# Side-chain changes in a minibinder against a DUF3806 domain

The site on this DUF3806 domain-containing protein from Pseudomonadota poses a problem of mixed chemistry. A loop rich in glycine and aspartate lies beside nonpolar strand and helix surfaces, so a binder must accommodate charge, exposed backbone and hydrocarbon within one interface. All structures and binding effects described here were inferred by computation, and none was observed experimentally.

Target sequence: MTDVWNTKADALKAAIAADMSKALGREPISDDAVYESLICSSVDHLATYAGDDFAKLTRNEQQGIVSTLLHRLKPDDGIELHMVGSAPVWLRVVPAVDGRLPSDRPNNGWRYVRLDTITEVIPEVAIGTGDDPDEWQYMLSITAGDKKYHPTAVRFRGSAVNAPLGRLLRLVAERVVARELPAVGSFAGQGARQ

Starting binder, 83 residues: MRPRARITIDAAALAGVSLDDGSAERLDPEVVERVARRIVRRSGARDVRVLRVNVWRVADERAYRLNVRVDGRPRAYLAHVRA

The binder met the target mainly through its fourth, fifth and sixth strands. Each design was built on and compared with the reference, the best design up to that point, beginning with the starting binder. Every change refers to a binder residue.

## 1. N67Q

N67, on the fifth strand, packed against target P133 and hydrogen-bonded to target Y138. Where N67Q was made, predicted affinity slipped, and no reliable pose emerged. Glutamine keeps the amide but adds a methylene, which may have carried it beyond the position suited to the hydrogen bond.

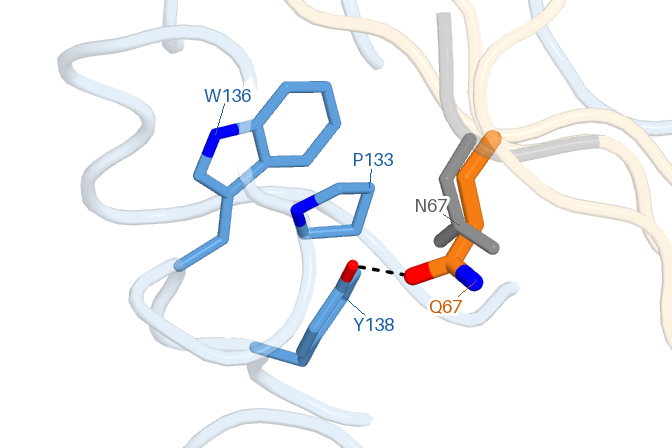
N67Q near target P133, W136 and Y138, with the old side chain in gray, the new one in orange and target residues in blue. Throughout, dashed lines are the polar contacts of just the one model drawn; some don't hold up in repeat predictions, and the text doesn't count them.

## 2. N54M/P74I

N54, on the fourth strand, grazed target N162, while P74, on the sixth, rested against target V125, G128 and W136. The predicted effect of N54M/P74I was weaker binding. The complex could not be placed with confidence. Losing proline's compact ring may have mattered, but its effect could not be separated from that of N54M.

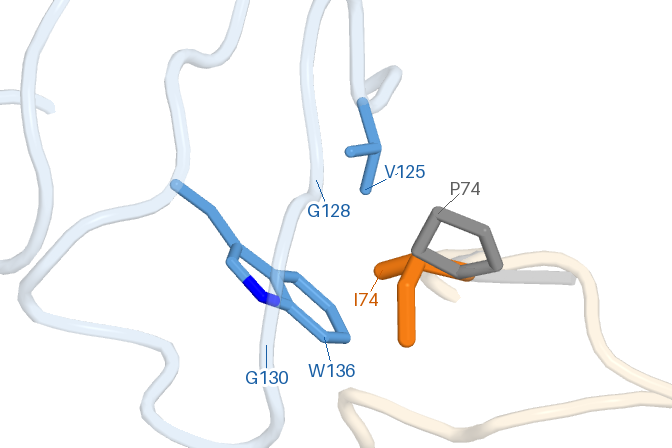
P74I, laid onto the reference pose, near target V125, G128 and W136.

## 3. L78Y

L78, on the sixth strand, lay against target P123. Once L78Y was introduced, the modelled interaction weakened and the pose became uncertain. A rigid ring with a hydroxyl may fit this nonpolar spot less well than leucine.

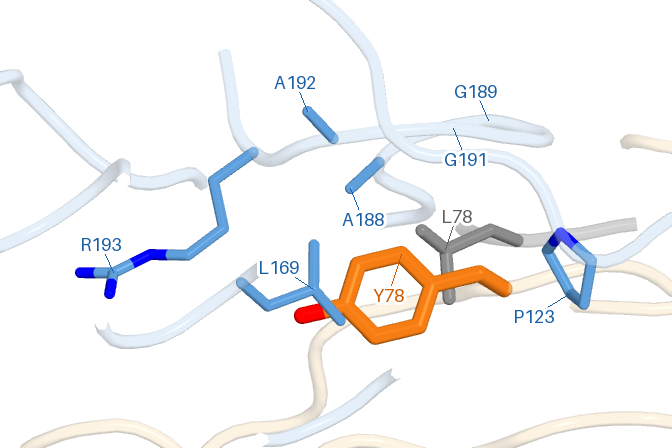
L78Y near target P123, L169 and A192.

## 4. L78F/A79I

This design replaced L78, the partner of target P123, together with its neighbor A79, which had no persistent target contact. With L78F/A79I, predicted affinity fell, and no dependable pose was found. Phenylalanine lacks tyrosine's hydroxyl, so ring shape was a plausible shared cause, although A79I may have contributed.

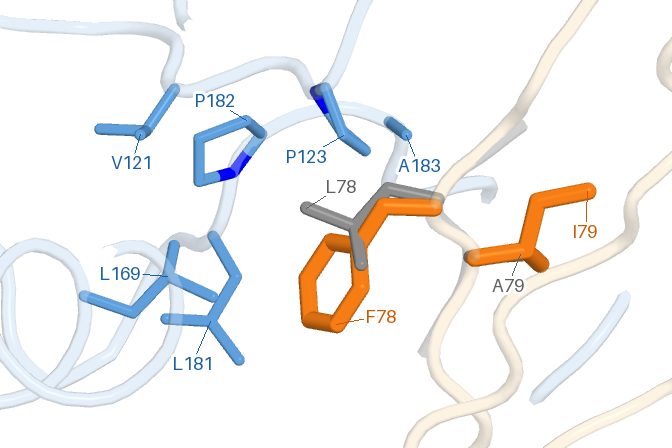
L78F/A79I near target V121, P123 and L169.

## 5. S43I/P74R

S43, in the first helix, had no regular target partner, whereas P74 sat against target V125, G128 and W136. The expected effect of S43I/P74R was weaker binding, with the binding mode unresolved. A long, charged arginine may be a poor substitute for proline on this largely nonpolar patch, but neither change was tested alone.

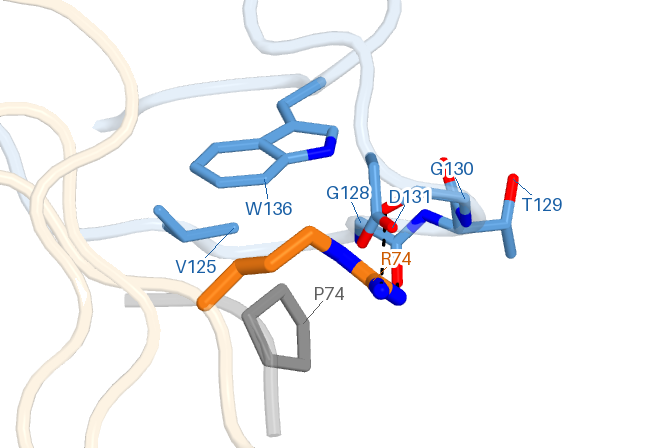
P74R near target V125, G128, D131 and W136.

## 6. R82Q

R82, in the C-terminal tail, made no lasting contact with the target. After R82Q was introduced, the predicted interaction stayed about as strong, and the reference was kept. The pose shifted, but Q82 also found no steady partner, suggesting that this charge contributed little.

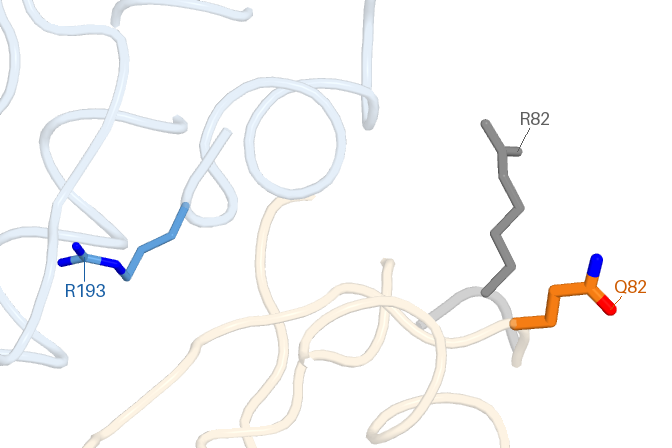
R82Q shown with target R193.

## 7. R69N

R69, on the fifth strand, formed a salt bridge with target D131 and hydrogen-bonded to the backbone of target G128 and G130. Where R69N was made, computed affinity declined, and the binder had no well-defined placement. Asparagine is short and neutral, and probably could not replace a guanidinium group that served both the carboxylate and the loop backbone.

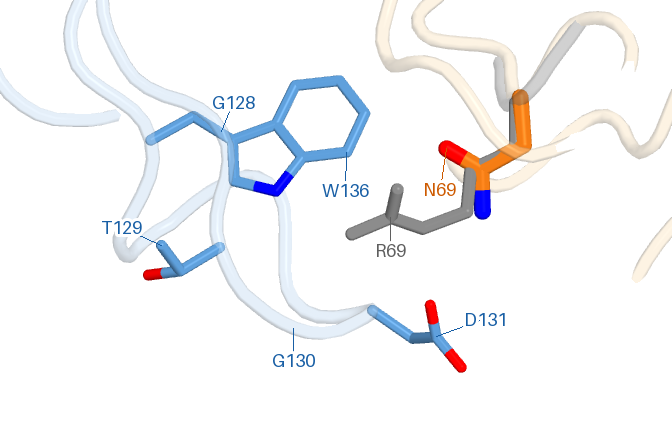
R69N, laid onto the reference pose, near target G128, G130 and D131.

## 8. S43V/R49E

S43 had no stable target contact, while R49, on the fourth strand, formed a salt bridge with target D131. The computed effect of S43V/R49E was neither stronger nor weaker binding, and the pair was not retained.

Neither new residue engaged the target consistently. The pose moved, binder L51 lost its packing on target D131, and binder R69 lost its hydrogen bond to target G128. These losses did not account for the level outcome, which suggested that the R49 salt bridge was dispensable here.

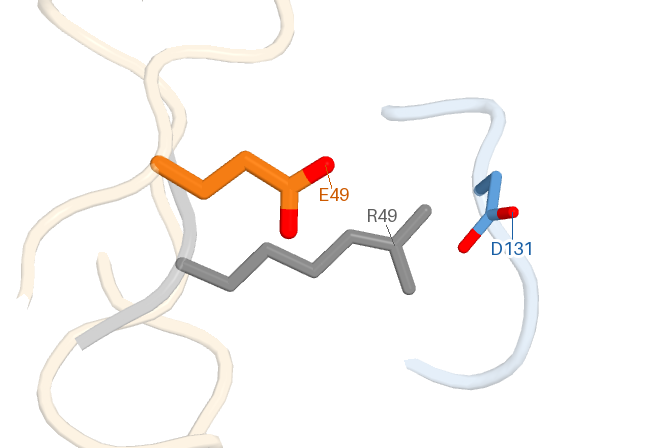
R49E shown with target D131.

## 9. L78A

Here L78, which packed on target P123, was reduced to a methyl side chain. Once L78A was introduced, the predicted interaction weakened, leaving no trustworthy pose. Alanine probably left the contact underfilled. Together with the aromatic variants, this suggested a preference for a medium-sized aliphatic residue.

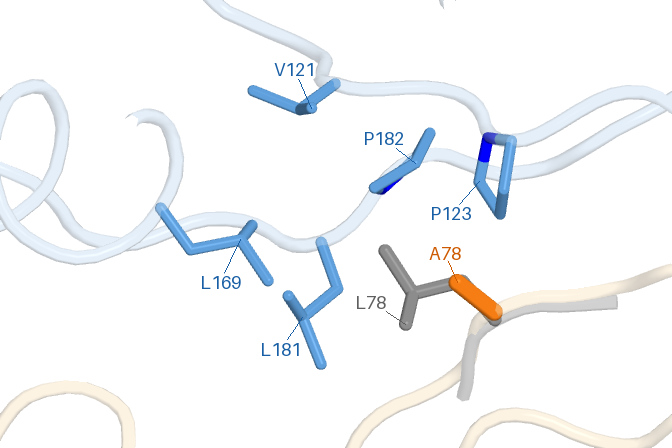
L78A, laid onto the reference pose, near target V121, P123 and L169.

## 10. S43N

Helix residue S43, with no consistent target contact, was now changed alone. With S43N, predicted affinity was roughly preserved, and the reference remained in place. The pose shifted, but N43 likewise formed no lasting contact, consistent with a position outside the working interface.

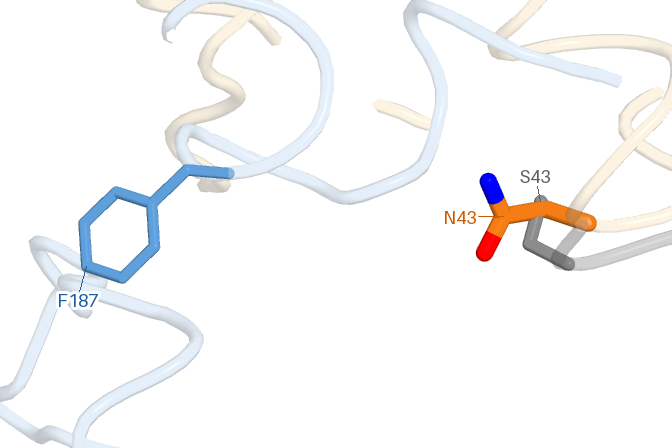
S43N shown with target F187.

## 11. R52H

R52, on the fourth strand, packed on target P133 and formed salt bridges with target D132 and D134. The expected effect of R52H was little change in binding, and it was not carried forward.

In a shifted pose, H52 still packed on P133 but lacked the salt bridges, while binder Y77 gained contact with target A192. That contact may have compensated, or the ion pairs may have been worth little, as is common where water competes for them.

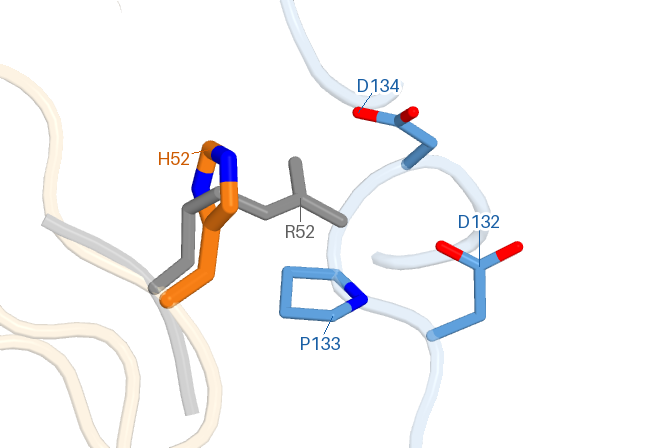
R52H near target D132, P133 and D134.

## 12. R41K/L51M

R41, in the first helix, had no steady partner on the target, while L51, on the fourth strand, packed against target D131, P133 and W136. Once R41K/L51M was introduced, the modelled interaction weakened, and the pose was unreliable. Flexible, unbranched methionine may have fitted the proline and tryptophan rings less snugly, although R41K could not be excluded as a cause.

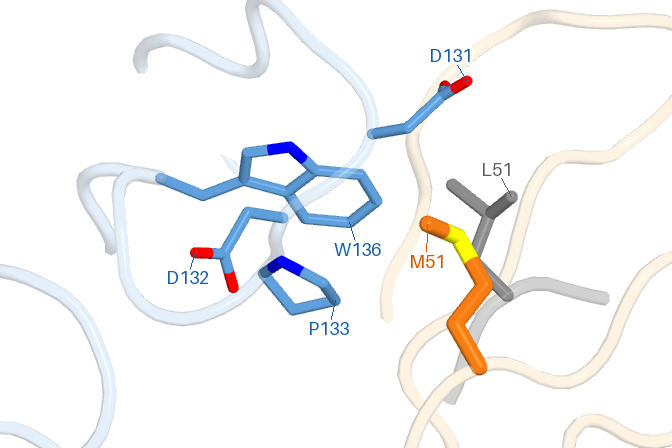
L51M near target D131, P133 and W136.

## 13. N54H/W56H

On the fourth strand, N54 only brushed target N162, and W56 packed on L165 and L169 of the same target helix. Where N54H/W56H was made, predicted affinity climbed sharply, and this design became the reference.

H54 packed on target N162, and H56 lay against target N162, L165, G166 and L169. As the pose adjusted, binder V58 gained contact with L169 and binder L19 left N162. A smaller ring at position 56 may have allowed a closer approach to the helix at G166, which has no side chain, while imidazole's polarity may have suited N162. Neither change could be credited individually.

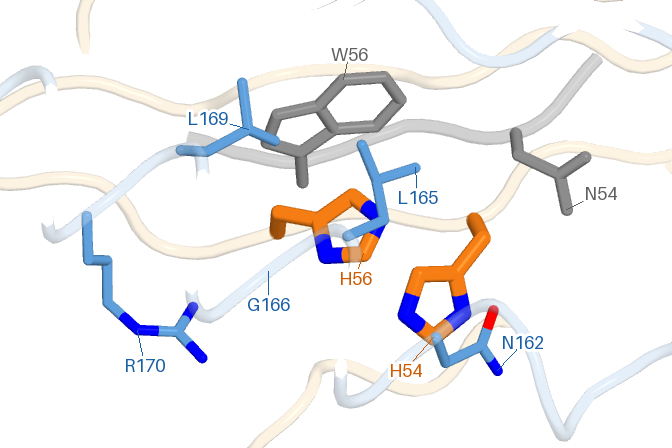
N54H/W56H near target N162, L165, G166 and L169.

## 14. H80P

H80, on the sixth strand, made only glancing contact with target R193. The predicted effect of H80P was much weaker binding, and no credible pose was obtained. So marginal a contact hardly explained the loss. More plausibly, proline disturbed the strand, since it restricts the backbone and lacks an amide hydrogen.

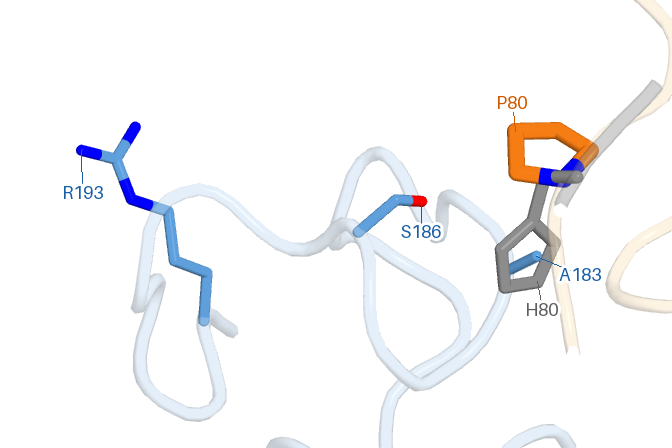
H80P near target A183, S186 and R193.

## 15. R65M

R65, on the fifth strand, packed on target P123 and hydrogen-bonded to target N162. Once R65M was introduced, the predicted interaction strengthened, and the change joined the histidines in a new reference.

M65 gave up the hydrogen bond but packed on target P123, Y138 and L165, and binder N67 gained packing on Y138. Methionine probably suited these nonpolar surroundings because it retains much of arginine's reach without the cost of burying a charge.

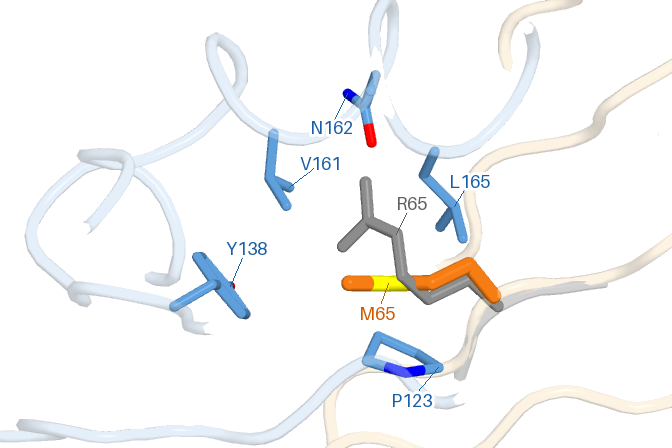
R65M near target P123, Y138, N162 and L165.

## 16. R49Y/Y77N

R49 formed a salt bridge with target D131, while Y77, on the sixth strand, had no persistent target contact. With R49Y/Y77N, predicted affinity dropped steeply.

Neither replacement held a target contact. Binder H54 and H56 lost their packing on target N162, and H56 also left target L165, which binder L19 now touched. Because R49E had been tolerated in an earlier background, the missing salt bridge seemed an insufficient explanation. Y77 may have supported the binder's sheet, or Y49 may have disturbed it.

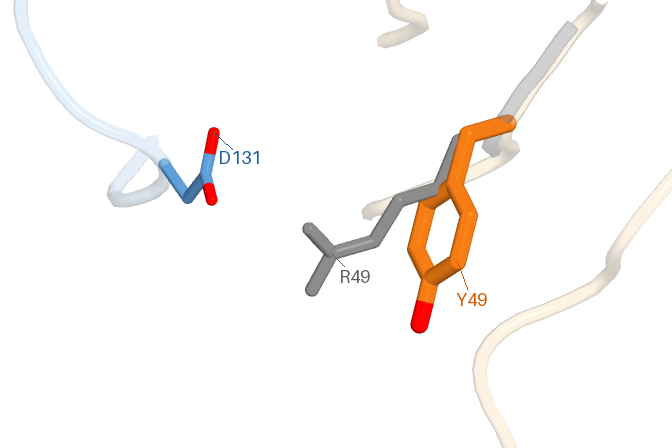
R49Y shown with target D131.

## 17. R57P/P74E

R57, on the fourth strand, lightly touched target R170, and P74 packed on target V125, G128 and W136. The expected effect of R57P/P74E was far weaker binding, with no convincing pose. Proline could have distorted the strand next to H56, and glutamate would have brought negative charge to a nonpolar patch beside an acidic loop. Either or both may have been responsible.

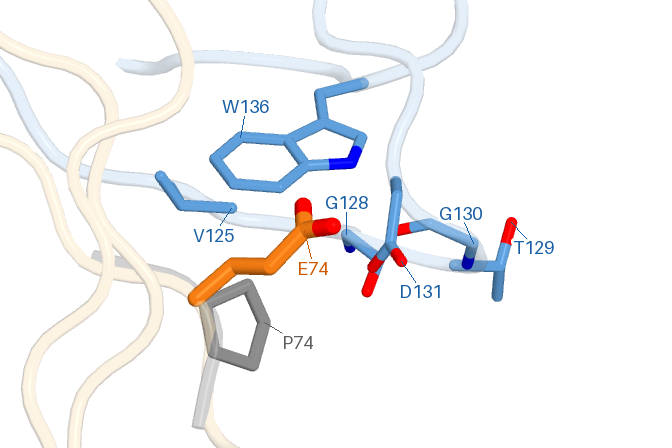
P74E, laid onto the reference pose, near target V125, G128, D131 and W136.

## 18. R57A/A76G

R57 skimmed target R170, while A76, on the sixth strand, packed against target P123 and Y138. Once R57A/A76G was introduced, the computed interaction weakened.

A57 still grazed R170, but G76 only brushed target P123 and V125, and binder N67 lost its packing on Y138. A new backbone hydrogen bond between binder D21 and target R26 did not make up the deficit. Removing the alanine methyl plausibly loosened the packing and the strand, although A76G was not tested alone.

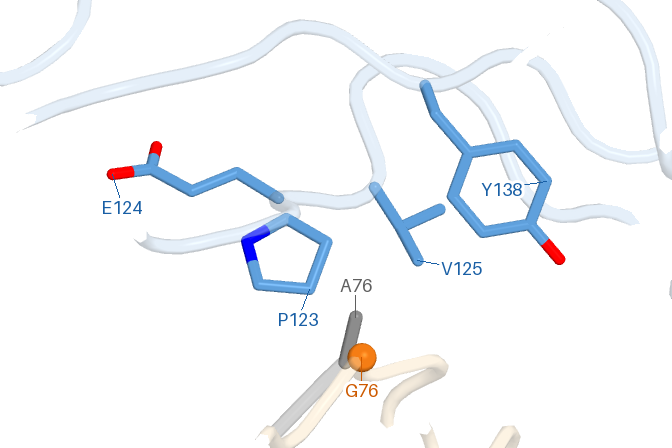
A76G near target P123, V125 and Y138.

## Final design and requirements of the site

The best design was the reference established in design 15, carrying N54H/W56H/R65M. It was predicted to bind far better than the starting binder. Its confidently modelled interface also included a hydrogen bond from binder H54 to target N162 and a salt bridge from binder D20 to target R170.

Final binder: MRPRARITIDAAALAGVSLDDGSAERLDPEVVERVARRIVRRSGARDVRVLRVHVHRVADERAYMLNVRVDGRPRAYLAHVRA

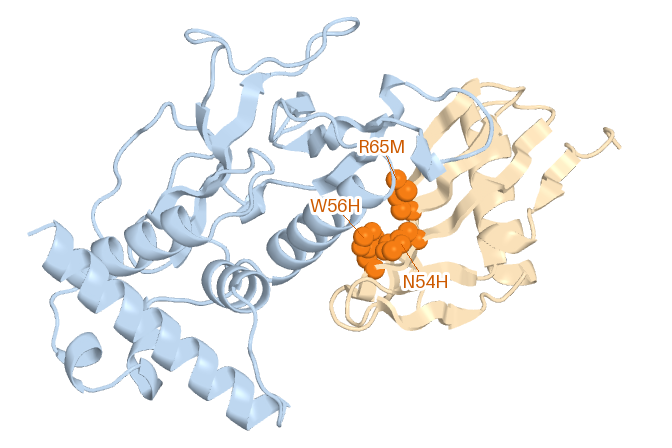
The final complex, with the target in pale blue, the binder in pale orange and the side chains that differ from the start as orange spheres.

The predictions favored histidines at binder positions 54 and 56, as a pair, against the target helix from N162 to L169. On the nonpolar surface around target P123 and Y138, they favored flexible, uncharged methionine at 65, leucine at 78 and the short amide of asparagine at 67. At the acidic loop they favored arginine at 69, able to reach both backbone and carboxylate. Keeping the binder's L51, P74 and A76 for close nonpolar packing was also supported, though only by paired changes.

Binder positions 43 and 82 appeared permissive, and the salt bridges from 49 and 52 appeared expendable in the starting background. The predictions argued against aromatic rings or alanine at 78, a longer amide at 67, a short neutral residue at 69, and new prolines in the contacting strands.